# Mutating a minibinder against a rhodanese-like protein

The target was a rhodanese-like domain-containing protein from Acidipropionibacterium acidipropionici.

Target sequence: METPVVEVSIDDLASERSGEGAPVVLDVREDWERGIVSIPDDRWVPLGRIREGGWSAVADAVADPAGNAPAEVVVYCKAGVRSAEAVRLLSAGAPAGTRLRSLAGGVLAVPGAPRY

Starting binder sequence: ESLRELEARYVNKVREAGRAYLAAGPTDESWENFRNSLESTVYAAPEEVKVAVWFYATDLLDELDAIYMAAQ

Predicted starting complex, target first:
């Protein structure tokens, strides 16, 4: 049984970030990928650490100022493939109140992202 | 040297890193070496070709990640 990974569009993410319950945005790319384009005010934990430690690898990075797990996390990578994997890996250990989604199209969906 | 030649030099470094990974096989060590090679190549790339090199490096990373994952 494999539940499909829930995705969010860049437009919906932008709307959610401006409202109540703004999701925490988590970049799972390698550090050198971040220099060209990244989502402002994100958190960063490379996918390799998530493969090793699951939720425990991200718990501190995504926690609110009080140290509690967030209600919403949106995970992204370059094009959406690695972040879908990250969501699957995180789902096993995530607190029951935390919803995990992958950014459809990854950071390349962000307006103004570079084109090849 | 033209921009195309400069870009090719760094893209060739990316491709060489990919070939080394494929030759070594998809182990944690070879994957780490590959990731480190991409990092150093992209960081070293001159500004005028860095976006192009970044695209080649990130495309190859995605492609070879699939091979690494299949081996796990």
């Amino acid at each position: 049984m494999e539940t499909p990974v829930v995705e969010v569009s860049i437009d919906d993410l932008a709307s959610e970030r401006s409202g109540e319950g703004a999701p925490v945005v988590l970049d799972v790319r390698e550090d050198w990928e971040r220099g060209i384009v990244s989502i402002p005010d994100d958190r960063w934990v490379p996918l390799g650490r998530i493969r090793e430690g699951g939720w425990s690898a991200v718990a501190d990075a995504v926690a609110d100022p009080a140290g509690n797990a967030p209600a919403e996390v949106v995970v992204y990578c370059k094009a959406g493939v690695r972040s879908a994997e990250a969501v699957r890996l995180l789902s096993a250990g995530a607190p029951a109140g935390t919803r995990l989604r992958s950014l459809a199209g990854g950071v390349l969906a962000v307006p103004g992202a570079p084109r090849y | 040297e033209s921009l195309r030649e400069l870009e090719a030099r760094y893209v060739n470094k990316v491709r060489e890193a990919g070939r080394a990974y494929l030759a070594a096989g998809p182990t944690d060590e070879s994957w780490e070496n590959f990731r480190n090679s991409l990092e150093s190549t992209v960081y070293a790339a001159p500004e005028e070709v860095k976006v192009a090199v970044w695209f080649y490096a990130t495309d190859l990373l995605d492609e070879l990640d699939a091979i690494y994952m299949a081996a796990q």

All structures and binding effects described here were computed with a model, not measured.

## Helix 3 and its neighbours

The first mutant was D65E+Y68Q. Both positions lay near the end of binder helix 3, where D65 formed a salt bridge with target R51, close to the like-charged target E85, and Y68 rested against the same arginine. The predicted effect was highly unfavorable for binding, and the starting design remained the baseline. The mutant could not be placed reliably on the target. A longer acid and the loss of an aromatic face may each have disturbed the fit around target R51.

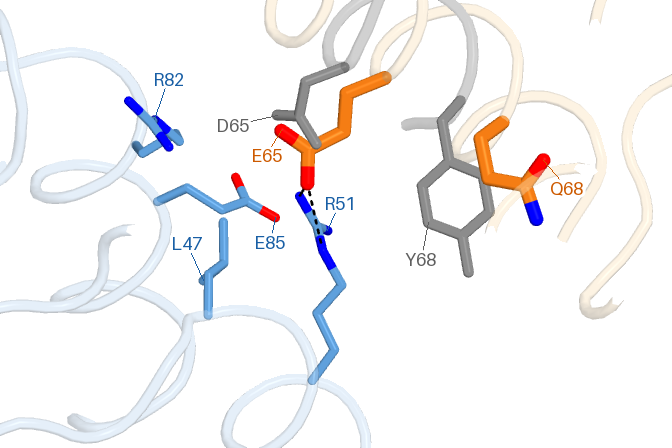
D65E+Y68Q near target R51, R82 and E85, with old side chains in gray, new ones in orange and target residues in blue. These views use one predicted model apiece and draw its polar contacts as dashes; some don't hold up in repeat predictions, and the text doesn't count them.

V51W+F55M+A57M changed the other half of helix 3. V51 had touched target I36, A57 target W32, and F55 a patch formed by target K78, L108, P114, R115 and Y116. The modelled outcome for engagement of the target was a large loss. No dependable bound structure emerged. Crowding from the two enlarged side chains and removal of the phenyl ring were both plausible causes.

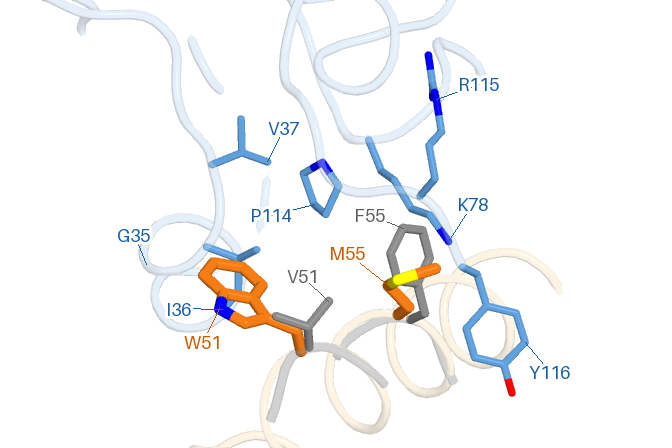
F55M and V51W, overlaid on the baseline pose, with target I36, P114, R115 and Y116.

Y56H replaced a helix 3 tyrosine that had no lasting contact with the target. The mutation was predicted to make the design bind better, and this mutant became the baseline. H56 lay against target Y116, suggesting that the smaller ring fitted where tyrosine had not. Elsewhere, binder Y43 gained a hydrogen bond to target D31, and binder T58 switched its hydrogen bond from target K78 to E33. That lysine also left binder F55 and formed a salt bridge with binder D62.

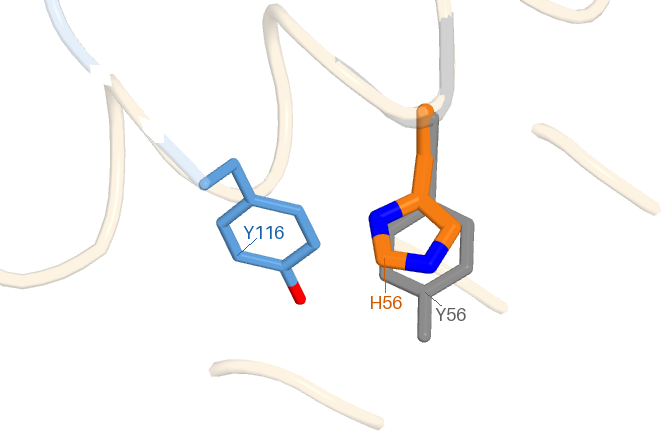
Y56H beside target Y116.

In D65E+Y68F+M69H, all three original residues had met target R51: D65 through a salt bridge, Y68 and M69 through packing. M69 also reached target E85. The combination was expected to weaken the complex severely. No reliable pose was found, so contacts could not explain the loss. D65E was shared with the first mutant, which made it a suspect without isolating it.

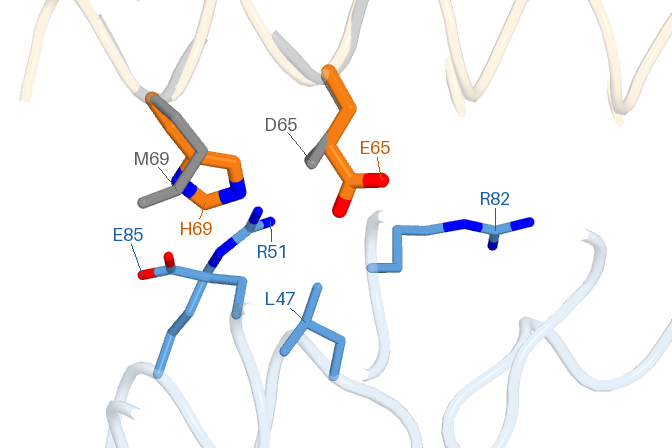
M69H and D65E, overlaid on the baseline pose, with target R51, R82 and E85.

Y43F+D62I+D65S altered three polar contacts. Y43, on helix 2, had hydrogen-bonded to target D31 while touching target W32; D62 had paired with target K78 and R82, and D65 with target R51. Predicted binding strength was far lower than for the baseline. The bound arrangement became uncertain, perhaps because removing two acids left a basic patch of the target poorly compensated.

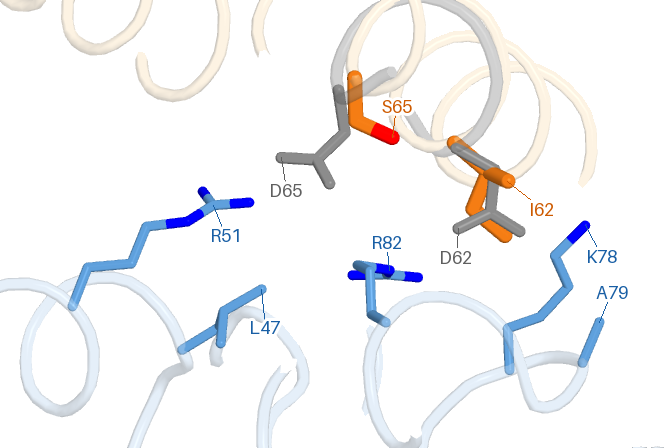
D62I and D65S, overlaid on the baseline pose, with target R51, K78 and R82.

## Helix 2 and the surface around target W32

E39K reversed the charge of a helix 2 residue that lay against target W32 and near the acidic target D31. Its computed effect was roughly neutral for binding, and the baseline was unchanged. K39 kept the tryptophan contact and formed a salt bridge with target D31, but binder Y43 lost its hydrogen bond to that aspartate, and binder M69 left target R51. The gains and losses may have cancelled.

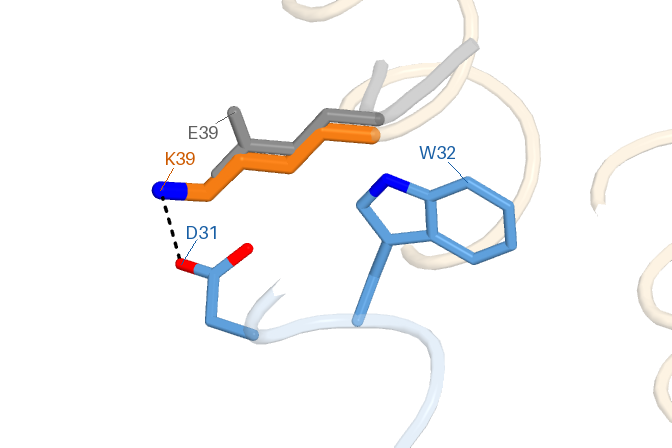
E39K beside target D31 and W32.

V42F enlarged another helix 2 residue that touched target W32. The predicted outcome for engagement was essentially no change, so the mutant was set aside. F42 reached both W32 and I36 of the target, while binder L38 and V51 lost their respective contacts with those residues, among other shifts. The ring appeared to redistribute packing more than add to it.

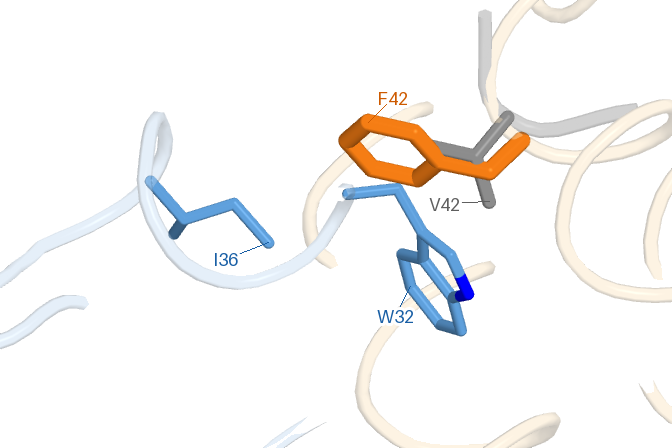
V42F beside target W32 and I36.

E39K+A52P combined the charge reversal near target D31 with a mutation early in helix 3, where A52 touched target Y116. In the model, the pair made the design bind better, and both mutations joined Y56H in the baseline. K39 again bridged to target D31 as the hydrogen bond from binder Y43 disappeared, and P52 kept the contact with target Y116. Since E39K alone had been neutral, the gain pointed to proline, alone or together with the lysine. Proline is often tolerated in a helix's first turn and may have steadied this one.

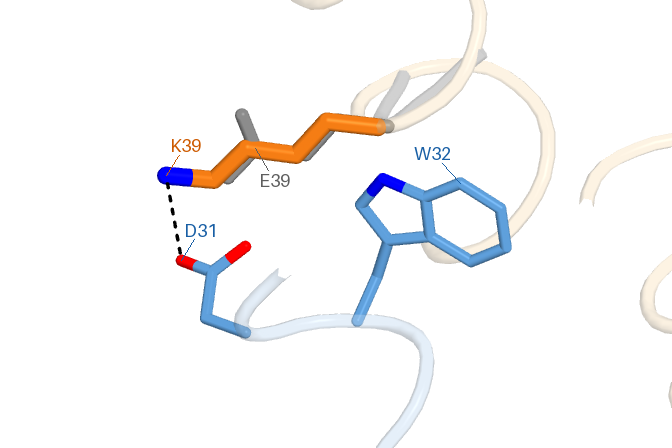
E39K in the double mutant, with target D31 and W32.

## The aromatic core and its charged rim

W54Y+D62T+D65E spanned much of helix 3. W54 had nestled among target W32, E33, I36 and V37 and hydrogen-bonded to the E33 backbone, while the two aspartates had paired with target K78, R82 and R51. These mutations were expected to weaken the complex greatly. The model gave no trustworthy placement. Shrinking a central aromatic residue and disturbing the salt bridges could both have contributed.

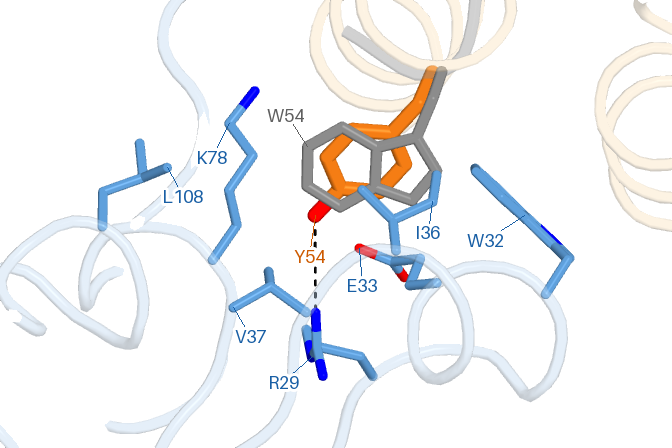
W54Y among target W32, E33, I36 and V37.

R35Q+Y43F+P52I replaced an arginine paired with target E30, a tyrosine touching target W32 and the proline beside target Y116. Computed binding strength fell far below that of the baseline. Q35 only grazed target E30 and W32, and F43 made no persistent contact, although I52 still met target Y116. New hydrogen bonds from binder H56 to target Y116 and binder T58 to target K78 apparently did not compensate for a looser helix 2, the missing proline, or both.

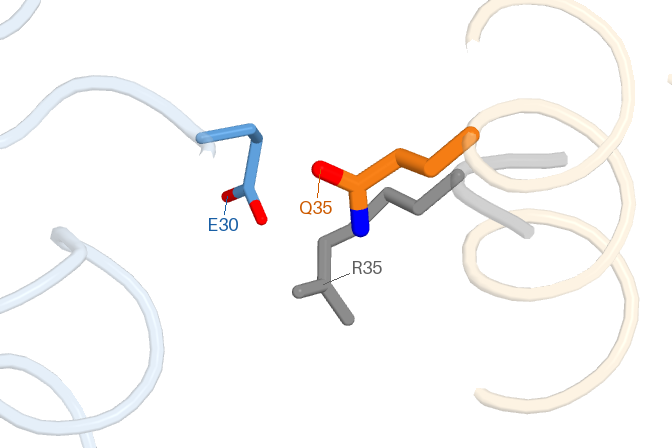
R35Q beside target E30.

The next mutant was K39M+F55Y+D62S. K39 had bridged to target D31, D62 to target K78 and R82, and F55 had sat against target L108, P114, R115 and Y116. The predicted effect was strongly unfavorable for binding. With no credible complex to inspect, the cause remained open: two charged partners had been removed, and a hydroxyl had been added to a ring that may have had little room for it.

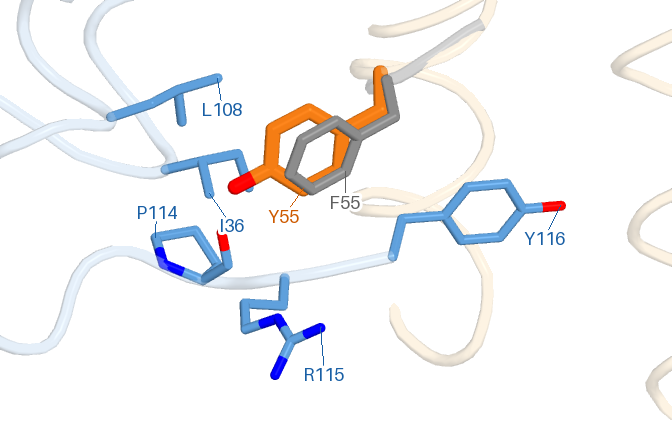
F55Y, overlaid on the baseline pose, with target L108, P114, R115 and Y116.

E7R+K39N+A57L placed one mutation in each helix. E7 had hydrogen-bonded to target Y116, K39 had paired with target D31, and both K39 and A57 had touched target W32. The modelled outcome for engagement was a large loss. The binder's position was again unresolved. Leucine may have crowded the tryptophan, as methionine at 57 might have earlier, but the two polar substitutions were equally possible causes.

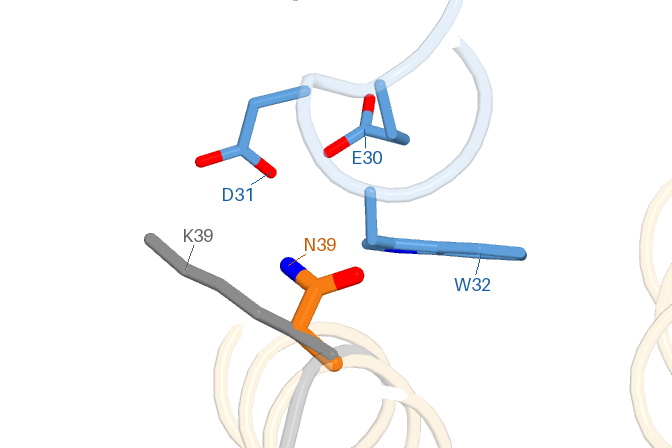
K39N, overlaid on the baseline pose, with target E30, D31 and W32.

D62N removed the charge from the residue bridging target K78 and R82 while preserving its size. The design was predicted to bind about as well as before, and the mutation was not kept. N62 hydrogen-bonded to target R82, and binder W54 and F55 picked up contacts with target K78. A neutral polar group thus seemed sufficient here, so lost charge at 62 was unlikely by itself to explain the earlier losses.

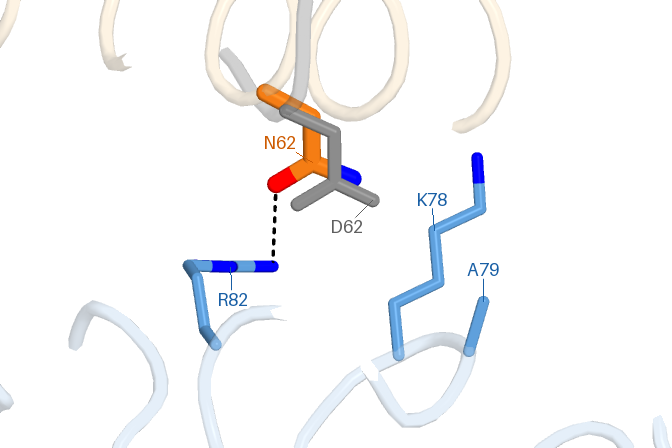
D62N near target K78, A79 and R82.

T41I+V42F+D62E changed a helix 2 threonine with no regular target contact, the valine against target W32 and the aspartate paired with target K78 and R82. The combination was expected to strengthen the complex, and all three mutations entered the baseline. F42 spanned target W32 and I36. E62 lay along both basic residues and kept the salt bridge to target R82, while I41 still had no regular partner. Broader packing or a more stable helix 2 may have helped, but no single mutation could be credited, and V42F alone had been neutral on an earlier baseline.

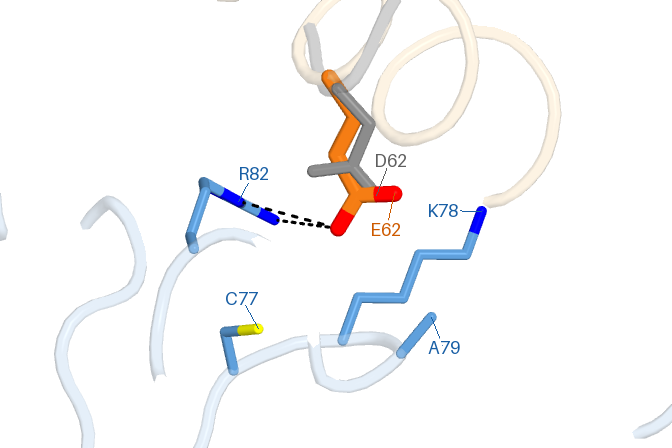
D62E near target C77, K78, A79 and R82.

F42V+W54Y+E62D undid two of those mutations and replaced W54, which now touched target W32, I36, V37, K78 and L108 and still bonded to the target E33 backbone. Predicted binding strength was far lower than for the baseline. Y54 hydrogen-bonded to target R29 and E33 but no longer reached V37 or L108, and both reverted residues gave up their extra packing. The new polar contacts seemed a poor exchange for nonpolar surface, although the share due to W54Y could not be separated.

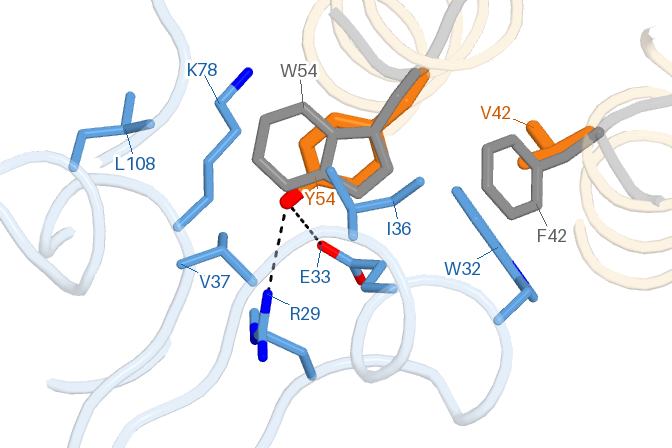
W54Y and F42V with target R29, W32, E33, I36, V37 and L108.

## Around target I36, W32 and Y116

K50L changed a residue at the start of helix 3 that only brushed target I36. The computed effect was about neutral for binding, and the baseline kept its lysine. L50 made similarly slight contact, suggesting that the position was too peripheral for a hydrophobic side chain to bury much surface.

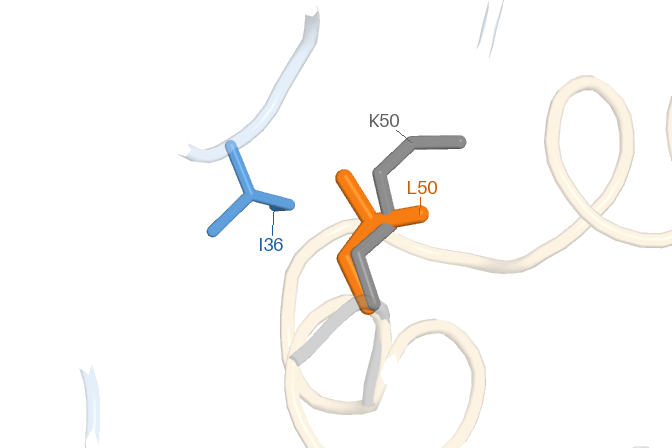
K50L beside target I36.

K50R kept the positive charge at the same marginal contact with target I36. The predicted outcome for engagement was again no real change, and the mutation was not adopted. R50 did settle against the isoleucine, but a contact at this edge apparently counted for little, since lysine, leucine and arginine all fared alike.

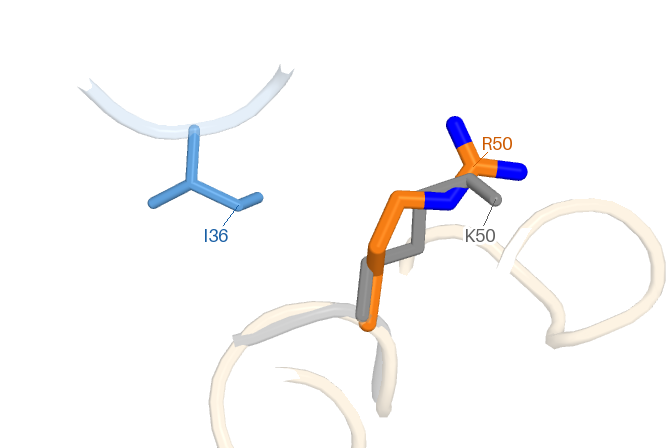
K50R beside target I36.

In F42Q+Y43F+L61I, the original F42 had covered target W32 and I36, Y43 had touched target W32, and L61 had skimmed target E30, W32, E33 and R82. The mutations were predicted to make the design bind much worse. Q42 retained only the tryptophan contact, F43 had no stable partner, and I61 remained marginal. Binder L38 also left target W32. Thinner packing around that tryptophan was a likely cause, though the branched isoleucine could also have destabilized helix 3.

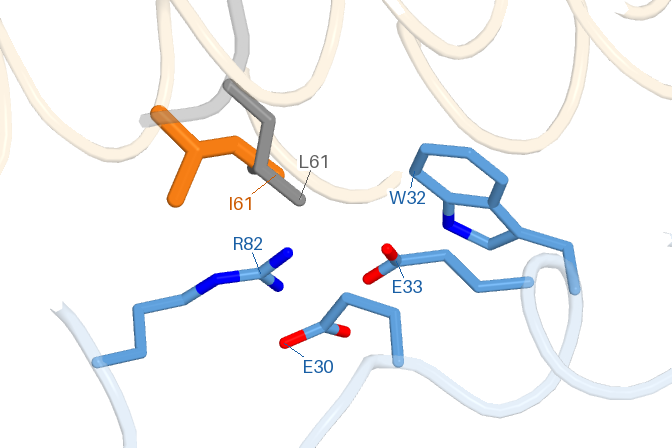
L61I near target E30, W32, E33 and R82.

P52Y replaced the proline resting against target Y116. It was expected to weaken the complex, and the baseline stood. Y52 found no steady partner, and target Y116 also lost its hydrogen bonds to binder E7 and H56 and its packing against H56. Alanine, proline and isoleucine at 52 had all maintained contact, so the bulky ring probably disrupted the site that held the target's terminal tyrosine.

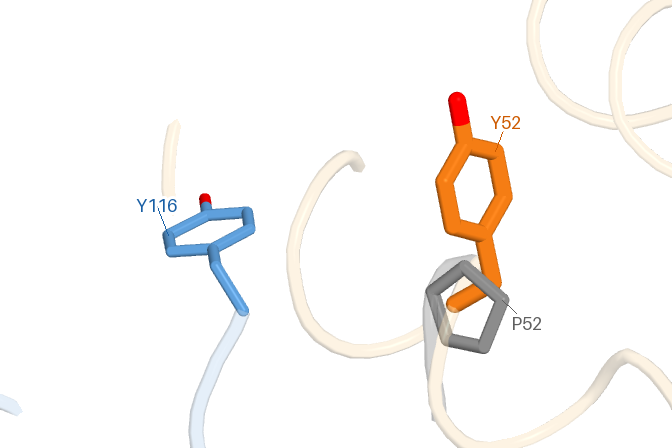
P52Y beside target Y116.

## The interface as a whole

The best design carried E39K+T41I+V42F+A52P+Y56H+D62E. It was predicted to bind far better than the starting design, and its interface was modelled with confidence.

Final binder sequence: ESLRELEARYVNKVREAGRAYLAAGPTDESWENFRNSLKSIFYAAPEEVKVPVWFHATDLLEELDAIYMAAQ

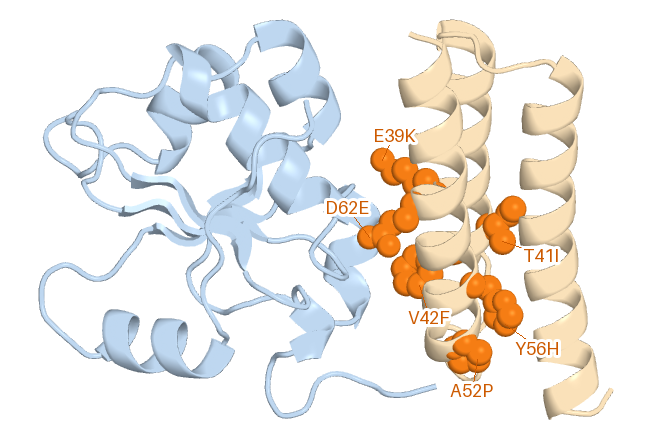
The whole final complex, with the target in pale blue, the binder in pale orange and side chains that differ from the start as orange spheres.

The predictions favored a broad nonpolar center. Binder W54 spanned target W32, I36, V37 and L108 while bonding to the target E33 backbone, and binder F55 covered target L108 and P114 through Y116. Binder L38, F42, Y43, A57 and T58 surrounded target W32. Beside target Y116, the preferred arrangement was a compact proline at binder position 52 and histidine at 56, supported by a hydrogen bond from E7. Positions 52 and 56 had the clearest evidence from single mutations.

Around this center, the favored design matched charges: binder R35 with target E30, K39 with D31, D59 with K78, E62 with R82 and D65 with R51. Not every charge appeared essential, since asparagine matched aspartate at 62 and E39K alone changed little. Position 50 tolerated both charged and nonpolar side chains.

The predictions argued against tyrosine at 52. They also disfavored every combination that replaced W54 or F55, enlarged A57, removed the Y43 hydroxyl or altered R35, D65 or Y68, although those binder mutations were only ever made alongside others.